The starting design was a 75-residue minibinder modelled against a response regulatory domain-containing protein from Paracoccaceae. It lay with its fourth strand along a strand of the target and its first helix against a target helix. All structures and outcomes here were computed rather than measured, so every statement about binding is a prediction.

Target sequence: MEDAGLGADIGTLIIVENFVEADDLRDAFERFHLGPVVHIRSVEHAQAILAETRHRPQLVVLGVTPDADTAQDLLMEQHLRGARILVLNGPPPEVEPLGIAHLSRPYAEDDLNRAIRQLMS

Starting design: QPLRLSDFRSSALADGGEGDGEAFEEFLRERGLVLTESRVTPLGTYYVYESDDYYVEYYLDPDGNIIYLLIRRRR

Predicted structure:
Amino acid sequence: MEDAGLGADIGTLIIVENFVEADDLRDAFERFHLGPVVHIRSVEHAQAILAETRHRPQLVVLGVTPDADTAQDLLMEQHLRGARILVLNGPPPEVEPLGIAHLSRPYAEDDLNRAIRQLMS
Amino acid sequence: QPLRLSDFRSSALADGGEGDGEAFEEFLRERGLVLTESRVTPLGTYYVYESDDYYVEYYLDPDGNIIYLLIRRRR
Repeated sequence: MEDAGLGADIGTLIIVENFVEADDLRDAFERFHLGPVVHIRSVEHAQAILAETRHRPQLVVLGVTPDADTAQDLLMEQHLRGARILVLNGPPPEVEPLGIAHLSRPYAEDDLNRAIRQLMS
Repeated sequence: QPLRLSDFRSSALADGGEGDGEAFEEFLRERGLVLTESRVTPLGTYYVYESDDYYVEYYLDPDGNIIYLLIRRRR
């Protein structure tokens, strides 16, 4: 783990349980040149892997139903480090912070593309 | 052959299914990827499979479940 983490360069980290959704997301982010894409299935695994590999993704997608405190800790840590955040897990807040976007399920490909463009603007 | 995870079927994608790693390894080999690296780590076993078109790395936990997956196209 220590060997793999110190030079790793990734563009996007996707945290979702479903492999098919993760694959659809990967295709979208790769079309926007935001790869390489890493898929991890839970917040707990993401925390462990980020601690061990020292990945520094420029973008993080959170699409699991979180234990709210654990998911917020991960998002806050990544956001403070400068990552842009896409949350798939609920209605957008009335005022969204810069660099954070929300997208509710179900979403169409066009909705996802618009959210990505918003994050990259 | 395109590497599409939608072809990695629900039987291998089932929640809590032990041994997903074996099915995934076969899926990769069927698409012409060959193992180029493996090592045991505290998080589980790390694998790299490659072809001319793809680089795939993943970790399996001790139960054989995929916990980390990176797929990179080489073009």

On that fourth strand, binder L69 paired backbone to backbone with target H39, while Y68 and L70 rested on the target surface around V38. Binder L5 met target D23, I66 met target F19, and the loop residue L43 lay against target A48, I49 and E52.

Trial 1 was L5S+I71F. Binder L5, in the first helix, had rested on target D23 and hydrogen-bonded to it through the backbone, while I71, in the fourth strand, only grazed target R26, E30 and V37. Predicted binding was far worse than that of the starting design. No reliable pose emerged, so neither substitution could be singled out.

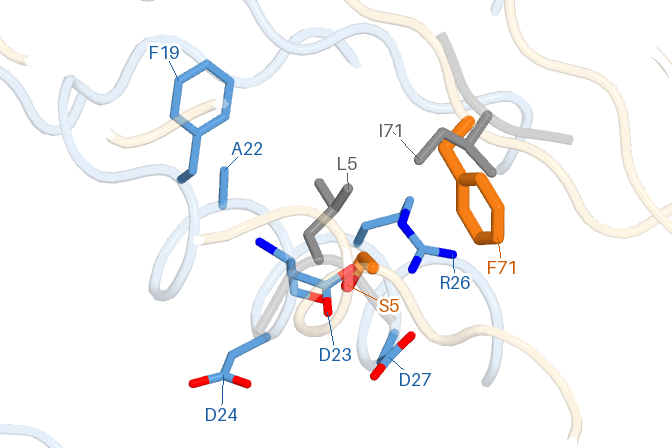
L5S+I71F laid onto the earlier pose near target F19, D23 and R26, with old side chains in gray, new ones in orange and target residues in blue. The close-ups each come from a single predicted structure, whose polar contacts are dashed; only those that persist from model to model count as bonds in the text.

Trial 2, I71V+R72E, changed the same lightly touching I71 and its strand neighbor R72, which lay on target P36. The variant was predicted to keep about the same affinity and was set aside. V71 settled against target R26, and E72 still lay on P36, suggesting that this contact did not depend on charge.

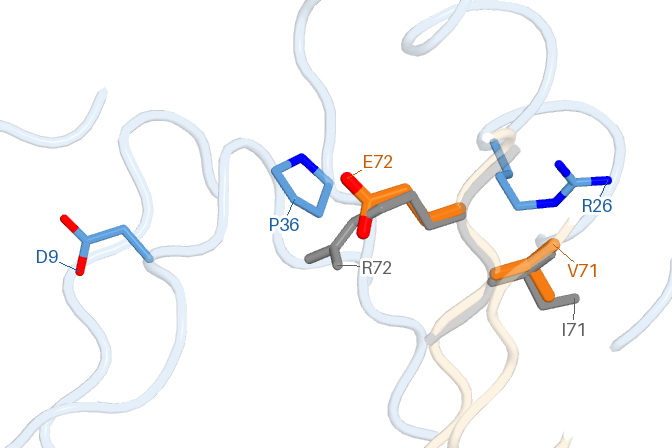
I71V+R72E with target D9, R26 and P36.

Trial 3 was D15N+L69M. Binder D15 sat in a loop with no steady target contact, and L69 made the backbone pairing with target H39. Modelled binding came out about equal to that of the starting design, which was retained. M69 kept the pairing, as a main-chain interaction would allow, and also reached target F19, while N15 stayed clear of the target.

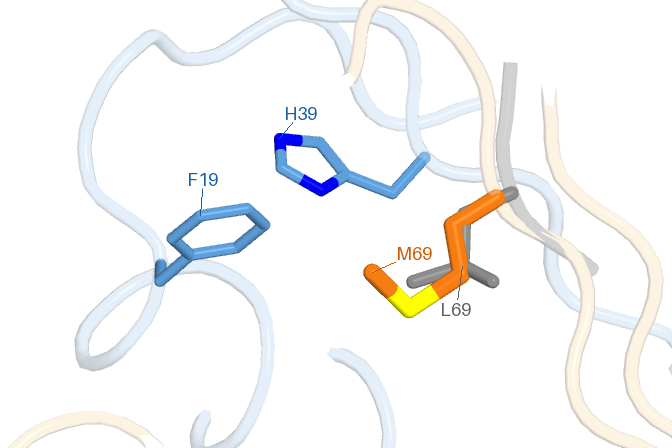
L69M with target F19 and H39.

Trial 4 was Y59I+Y68F. Binder Y59, in the third strand, just brushed target T53, whereas Y68 covered target V38, I40, I49 and H55 and hydrogen-bonded to H55. The model expected essentially unaltered binding, so the start remained the best design so far. I59 made no lasting contact, and F68 lay on target L6, V38, I40 and I49. The bond to H55 therefore seemed dispensable.

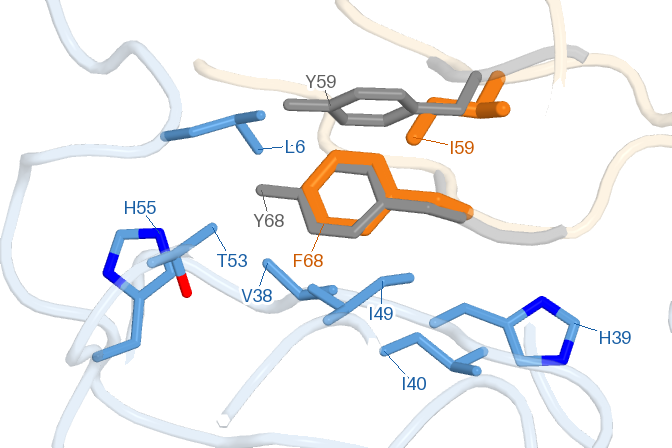
Y59I+Y68F with target L6, V38, I40, I49, T53 and H55.

Trial 5, R9Q+Y68V, replaced the same tyrosine along with R9, a first-helix residue with no steady hold on the target. The predicted interaction was greatly reinforced, and this became the best design so far. The pose shifted: V68 sat on target L6, I40 and I49, and Q9 lay on target F19 and V20. Binder R39 and E57 also reached the target's N-terminal loop, at D3 and L6 respectively. A small branched side chain at 68 may have let the binder seat differently on the hydrophobic patch, though Q9 could share the credit.

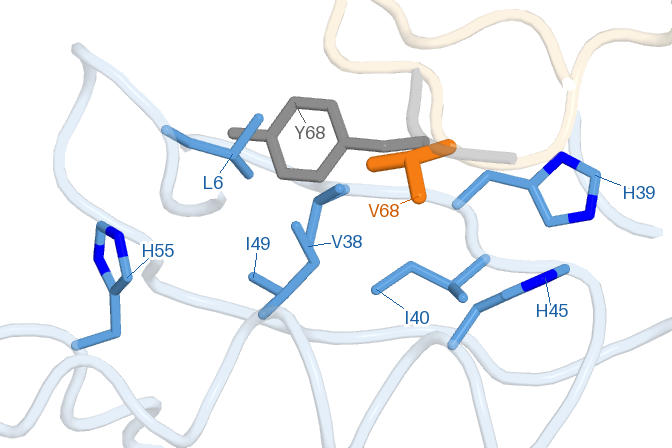
Y68V with target L6, V38, I40, I49 and H55.

Trial 6 was P42S+L70K. Binder P42, in a loop, touched target M1, and L70 lay on target A8 and V38. Predicted binding was judged far worse than that of the best design so far, and the pair was dropped. The model could not place the variant with confidence. A charged lysine on that nonpolar spot was a plausible cause, but this trial alone could not separate the substitutions.

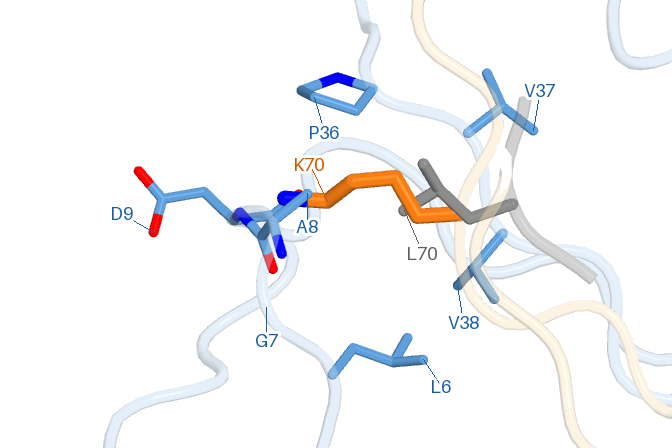
L70K laid onto the earlier pose near target A8, P36 and V38.

Trial 7, L5M+P42S, paired the same replacement of the proline on target M1 with a change to binder L5, which rested on target D23. Predicted binding was better than that of the best design so far, and both substitutions were carried forward. S42 still touched M1, while M5 reached target F19 and made a backbone hydrogen bond to D23. Binder R4 gained a salt bridge with target D24, and I71 met target R26. Flexible methionine probably suited the aromatic ring of F19. The tolerance of S42 here also pointed to L70K as the problem in trial 6.

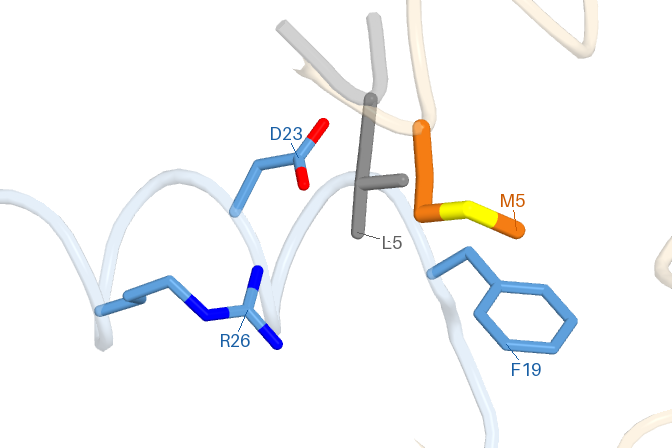
L5M with target F19, D23 and R26.

Trial 8 was I66V+V68Y. Binder I66, in the loop before the fourth strand, lay on target F19, and V68 on target I40 and I49. The variant was predicted to lose much affinity and was discarded. The pose shifted and Y68 regained its hydrogen bond to target H55, but V66 left F19 and binder E57 lost its bonds to the backbone of target G7 and A8. The large ring had probably undone the seating that valine allowed, although V66 may have contributed.

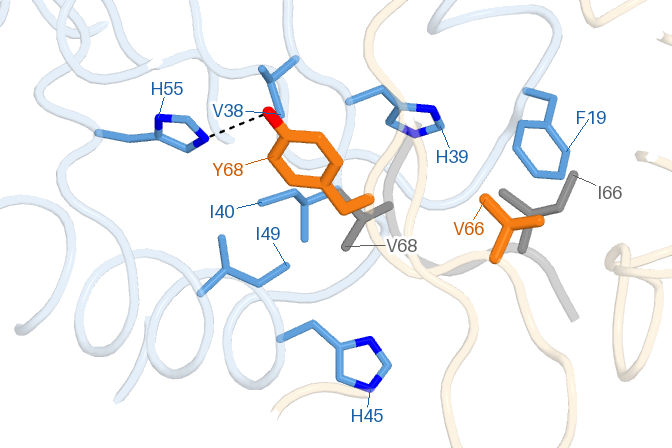
I66V+V68Y with target F19, V38, I40, I49 and H55.

Trial 9, S6R+I66V, again shortened the isoleucine on target F19, and changed binder S6, a first-helix residue whose backbone bonded to target D23. Computed binding came out about equal to that of the best design so far, which stayed in place. R6 lay on target V20 and formed salt bridges with D23 and D24, while V66 stayed on F19. Binder R4 lost its contacts with those same aspartates, so the arginines may simply have traded roles, or V66 may have offset a gain.

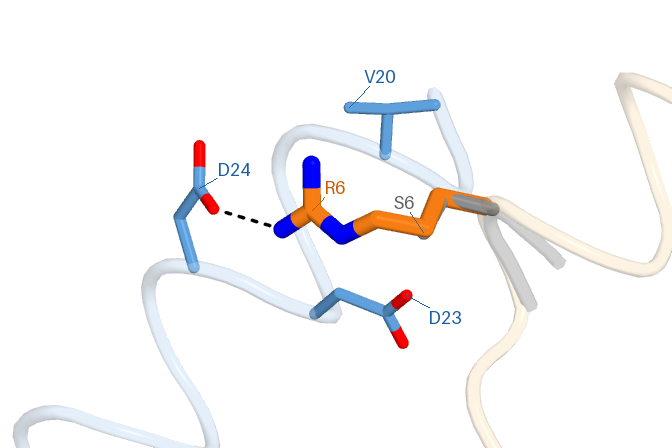
S6R with target V20, D23 and D24.

Trial 10 was T41Y+S42Y. Binder T41, in the first strand, rested on target E2, and S42 on target M1. The model expected sharply diminished binding, and neither was kept. Y41 found no steady partner, Y42 only grazed target A48 and E52, and binder L43 came off target H45. The rings were probably too bulky to lie beside the target's N-terminal loop.

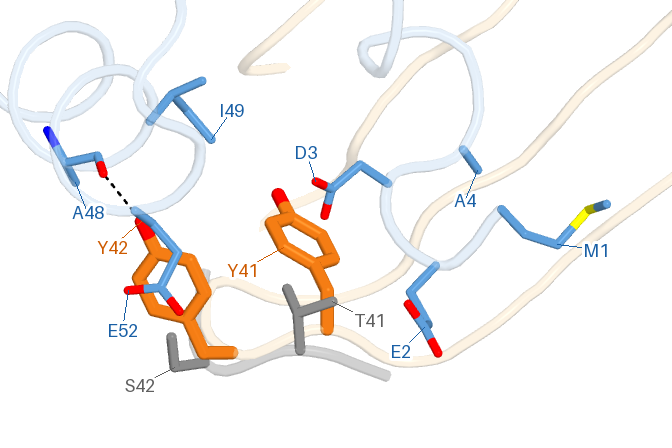
T41Y+S42Y with target M1, E2, A48 and E52.

Trial 11 was E18L+V40K. Binder E18 was a loop residue without steady target contact, and V40, in the first strand, brushed target E2. The modelled interaction was essentially undisturbed, and the variant was not adopted. L18 remained unengaged and K40 only brushed E2, so placing a positive charge near an acid did not in itself produce a salt bridge.

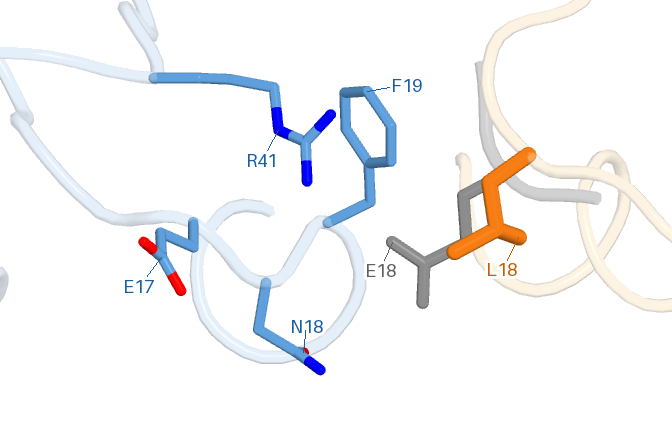
E18L with target E17, N18, F19 and R41.

Trial 12 was G19V+E57S. Binder G19, in a loop, had no regular target partner, while E57, in the third strand, lay on target L6 and hydrogen-bonded to the backbone of G7 and A8. Predicted binding was judged about equivalent, leaving the best design so far unchanged. S57 bonded to the backbone of target L6 instead, and V19 reached target F19 as binder Q9 left it. These exchanges may have roughly cancelled.

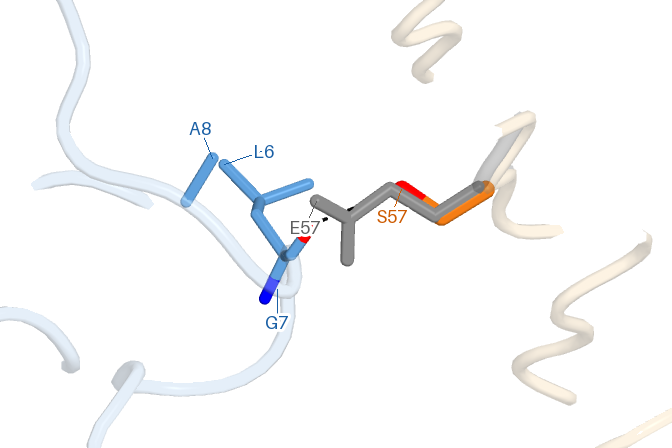
E57S with target L6, G7 and A8.

Trial 13, T41I+V68F, changed binder T41, on target E2, and V68, on target I40 and I49. Predicted binding was worse than that of the best design so far, and the pair was dropped. I41 had no steady contact. F68 added target V38, but binder E57 lost its hold on target L6 and A8, and L43 left target H45. As in trial 8, a ring at 68 seemed to loosen neighboring contacts, though I41 might also have cost something.

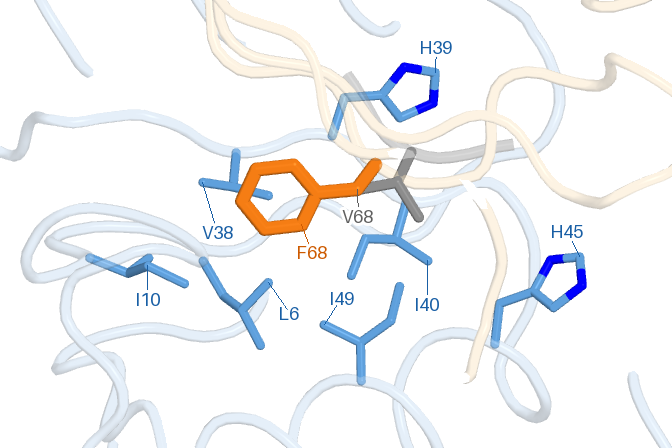
V68F with target L6, V38, I40, H45 and I49.

Trial 14 was M5F+L69N. Binder M5 lay on target F19 with its backbone bonded to D23, and L69 paired with target H39. The variant was predicted to lose a great deal of affinity and was not kept. F5 preserved the methionine's contacts, and N69 kept the pairing while adding hydrogen bonds to target R26 and H39. However, binder R4, I66 and I71 came off target D23, F19 and R26 respectively. A rigid ring at 5 or a polar group at 69 may have disturbed the surrounding packing.

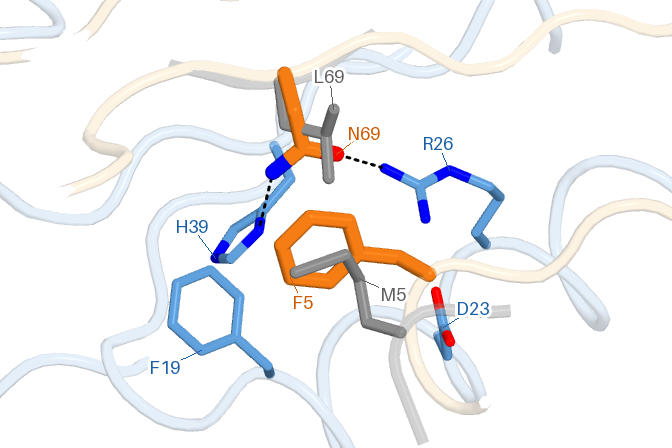
M5F+L69N with target F19, D23, R26 and H39.

Trial 15 was R4A+I66V. Binder R4, just before the first helix, lay on target D23 and formed salt bridges with D24 and D27, while I66 lay on target F19. Modelled binding came out far weaker than for the best design so far, and the variant was discarded. It had no dependable pose. Since V66 had been tolerated alongside R6 in trial 9, leaving the acidic helix without an arginine partner was the likelier cause.

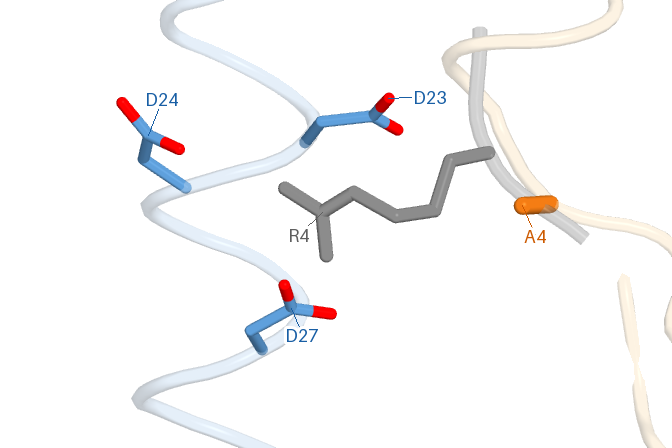
R4A with target D23, D24 and D27.

Trial 16 was Q9M+Y46Q. Binder Q9 rested on target F19, and Y46, in the second strand, skimmed target G5, L6 and G7. The model expected more or less unaltered binding, so neither was carried forward. M9 also rested on F19, and Q46 remained marginal. Binder R39, V40 and S42 gained bonds to target E2, while Y59 lost contacts with target A4 and L6. Position 9 apparently accepted either a polar or a nonpolar chain of similar length.

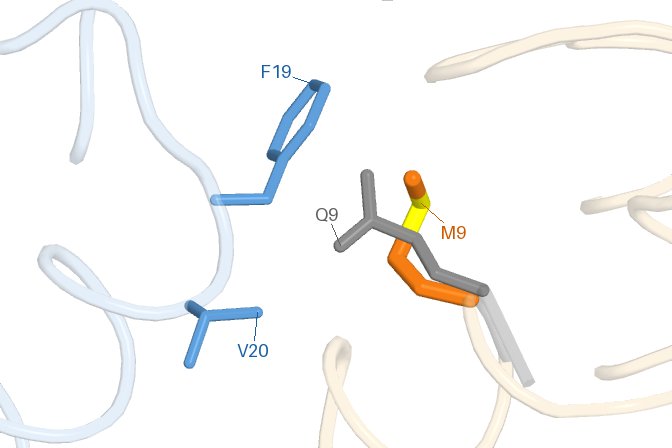
Q9M with target F19 and V20.

Trial 17 was S6R+D20E. Binder S6 bonded to target D23 through its backbone, and D20, in the second helix, had no steady target contact. The predicted interaction was reinforced, making this the best design so far. R6 again lay on target V20 and bridged to D23 and D24, while binder R4 gave up D24 but kept D27. E20 reached target F19 and formed a salt bridge with target R41, to which binder I66 gained a backbone hydrogen bond. The extra length of glutamate probably put R41 within reach, though neither substitution was tested alone.

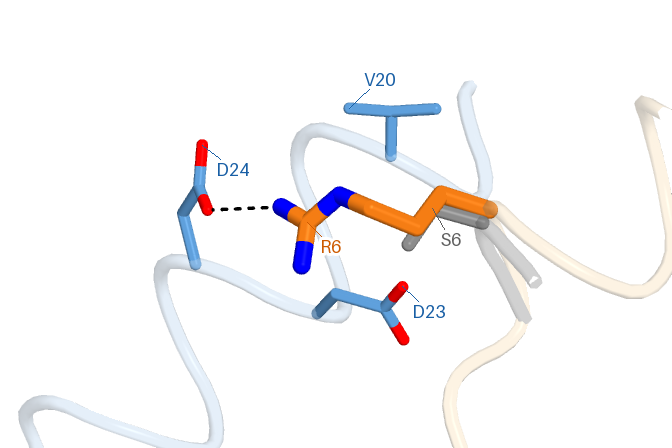
S6R with target V20, D23 and D24.

Trial 18 was T41V+I66V. Binder T41 now only skimmed target E2, D3 and A4, while I66 lay on target F19 and made its backbone bond to target R41. Predicted binding was judged worse, and both were dropped. V66 kept those contacts and V41 rested on target D3, but binder R4 lost its bridge to target D27 and L43 left target H45. The contacts at the substituted positions did not explain the decline.

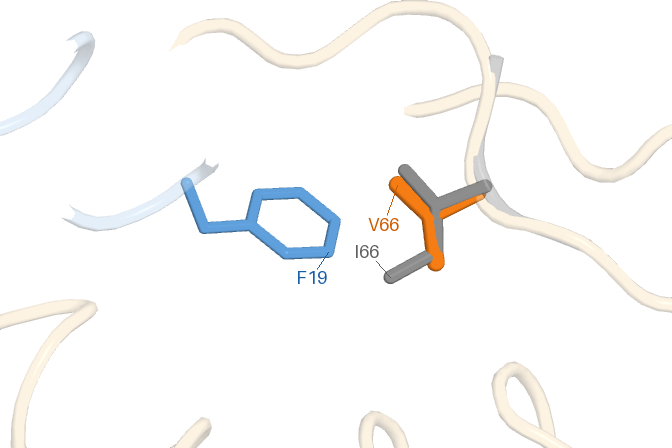
I66V with target F19.

Trial 19, R4F+T41I, changed binder R4, which lay on target D23 and bridged to D27, and T41, at the edge of the target's N-terminal loop. Predicted binding was far worse than that of the best design so far, and the variant was set aside. F4 scarcely reached D23 and I41 scarcely reached target A4, while binder L43 lost target A4 and H45. As with R4A, losing the positive charge probably mattered, even with R6 present, but I41 had also appeared in the weaker variant of trial 13.

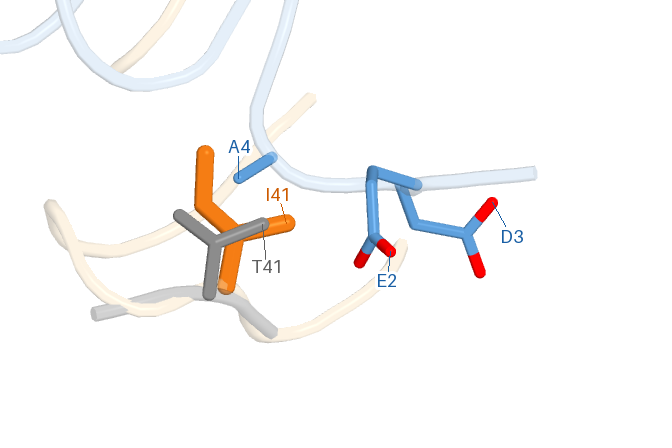
T41I with target E2, D3 and A4.

The best design overall came from trial 17 and carried L5M+S6R+R9Q+D20E+P42S+Y68V. Its interface was modelled with confidence, and its predicted binding was far better than that of the start.

Final design: QPLRMRDFQSSALADGGEGEGEAFEEFLRERGLVLTESRVTSLGTYYVYESDDYYVEYYLDPDGNIIVLLIRRRR

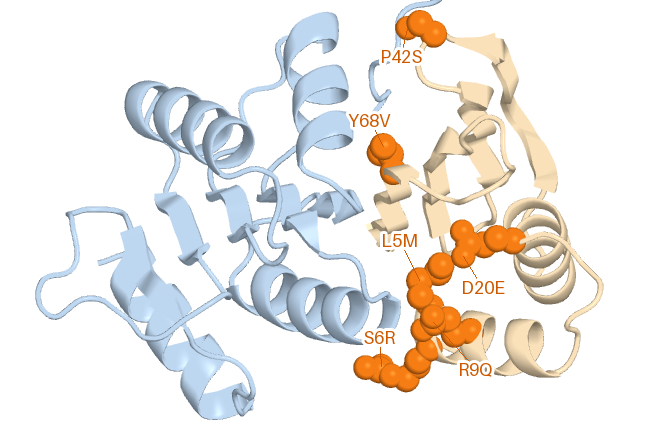
The whole final complex, with the target in pale blue, the binder in pale orange and side chains that differ from the start as orange spheres.

The predictions favored a binder strand paired with the target backbone at H39 and R41, through binder L69 and I67. Along that strand they favored a small branched side chain at 68 for target L6, I40 and I49, and a nonpolar leucine at 70 for target A8 and V38. The target's acidic helix, with D23, D24 and D27, was best met by arginines at binder 4 and 6. Target F19 was best surrounded by binder M5, I66 and a long chain at 9, with a glutamate at 20 reaching on to target R41. Binder L43, E57 and Y59 held the target's N-terminal loop, and L43 also lay on target H45, a contact that several weaker variants lost.

The predictions argued against aromatic rings at binder 68, lysine at 70 and removal of the arginine at 4. Serine or phenylalanine at 5, asparagine at 69, tyrosine at 42 and any replacement tried for T41 appeared only in variants predicted to be weaker, and valine at 66 never appeared in a better one. Because substitutions always came in pairs, each of these preferences remained an inference.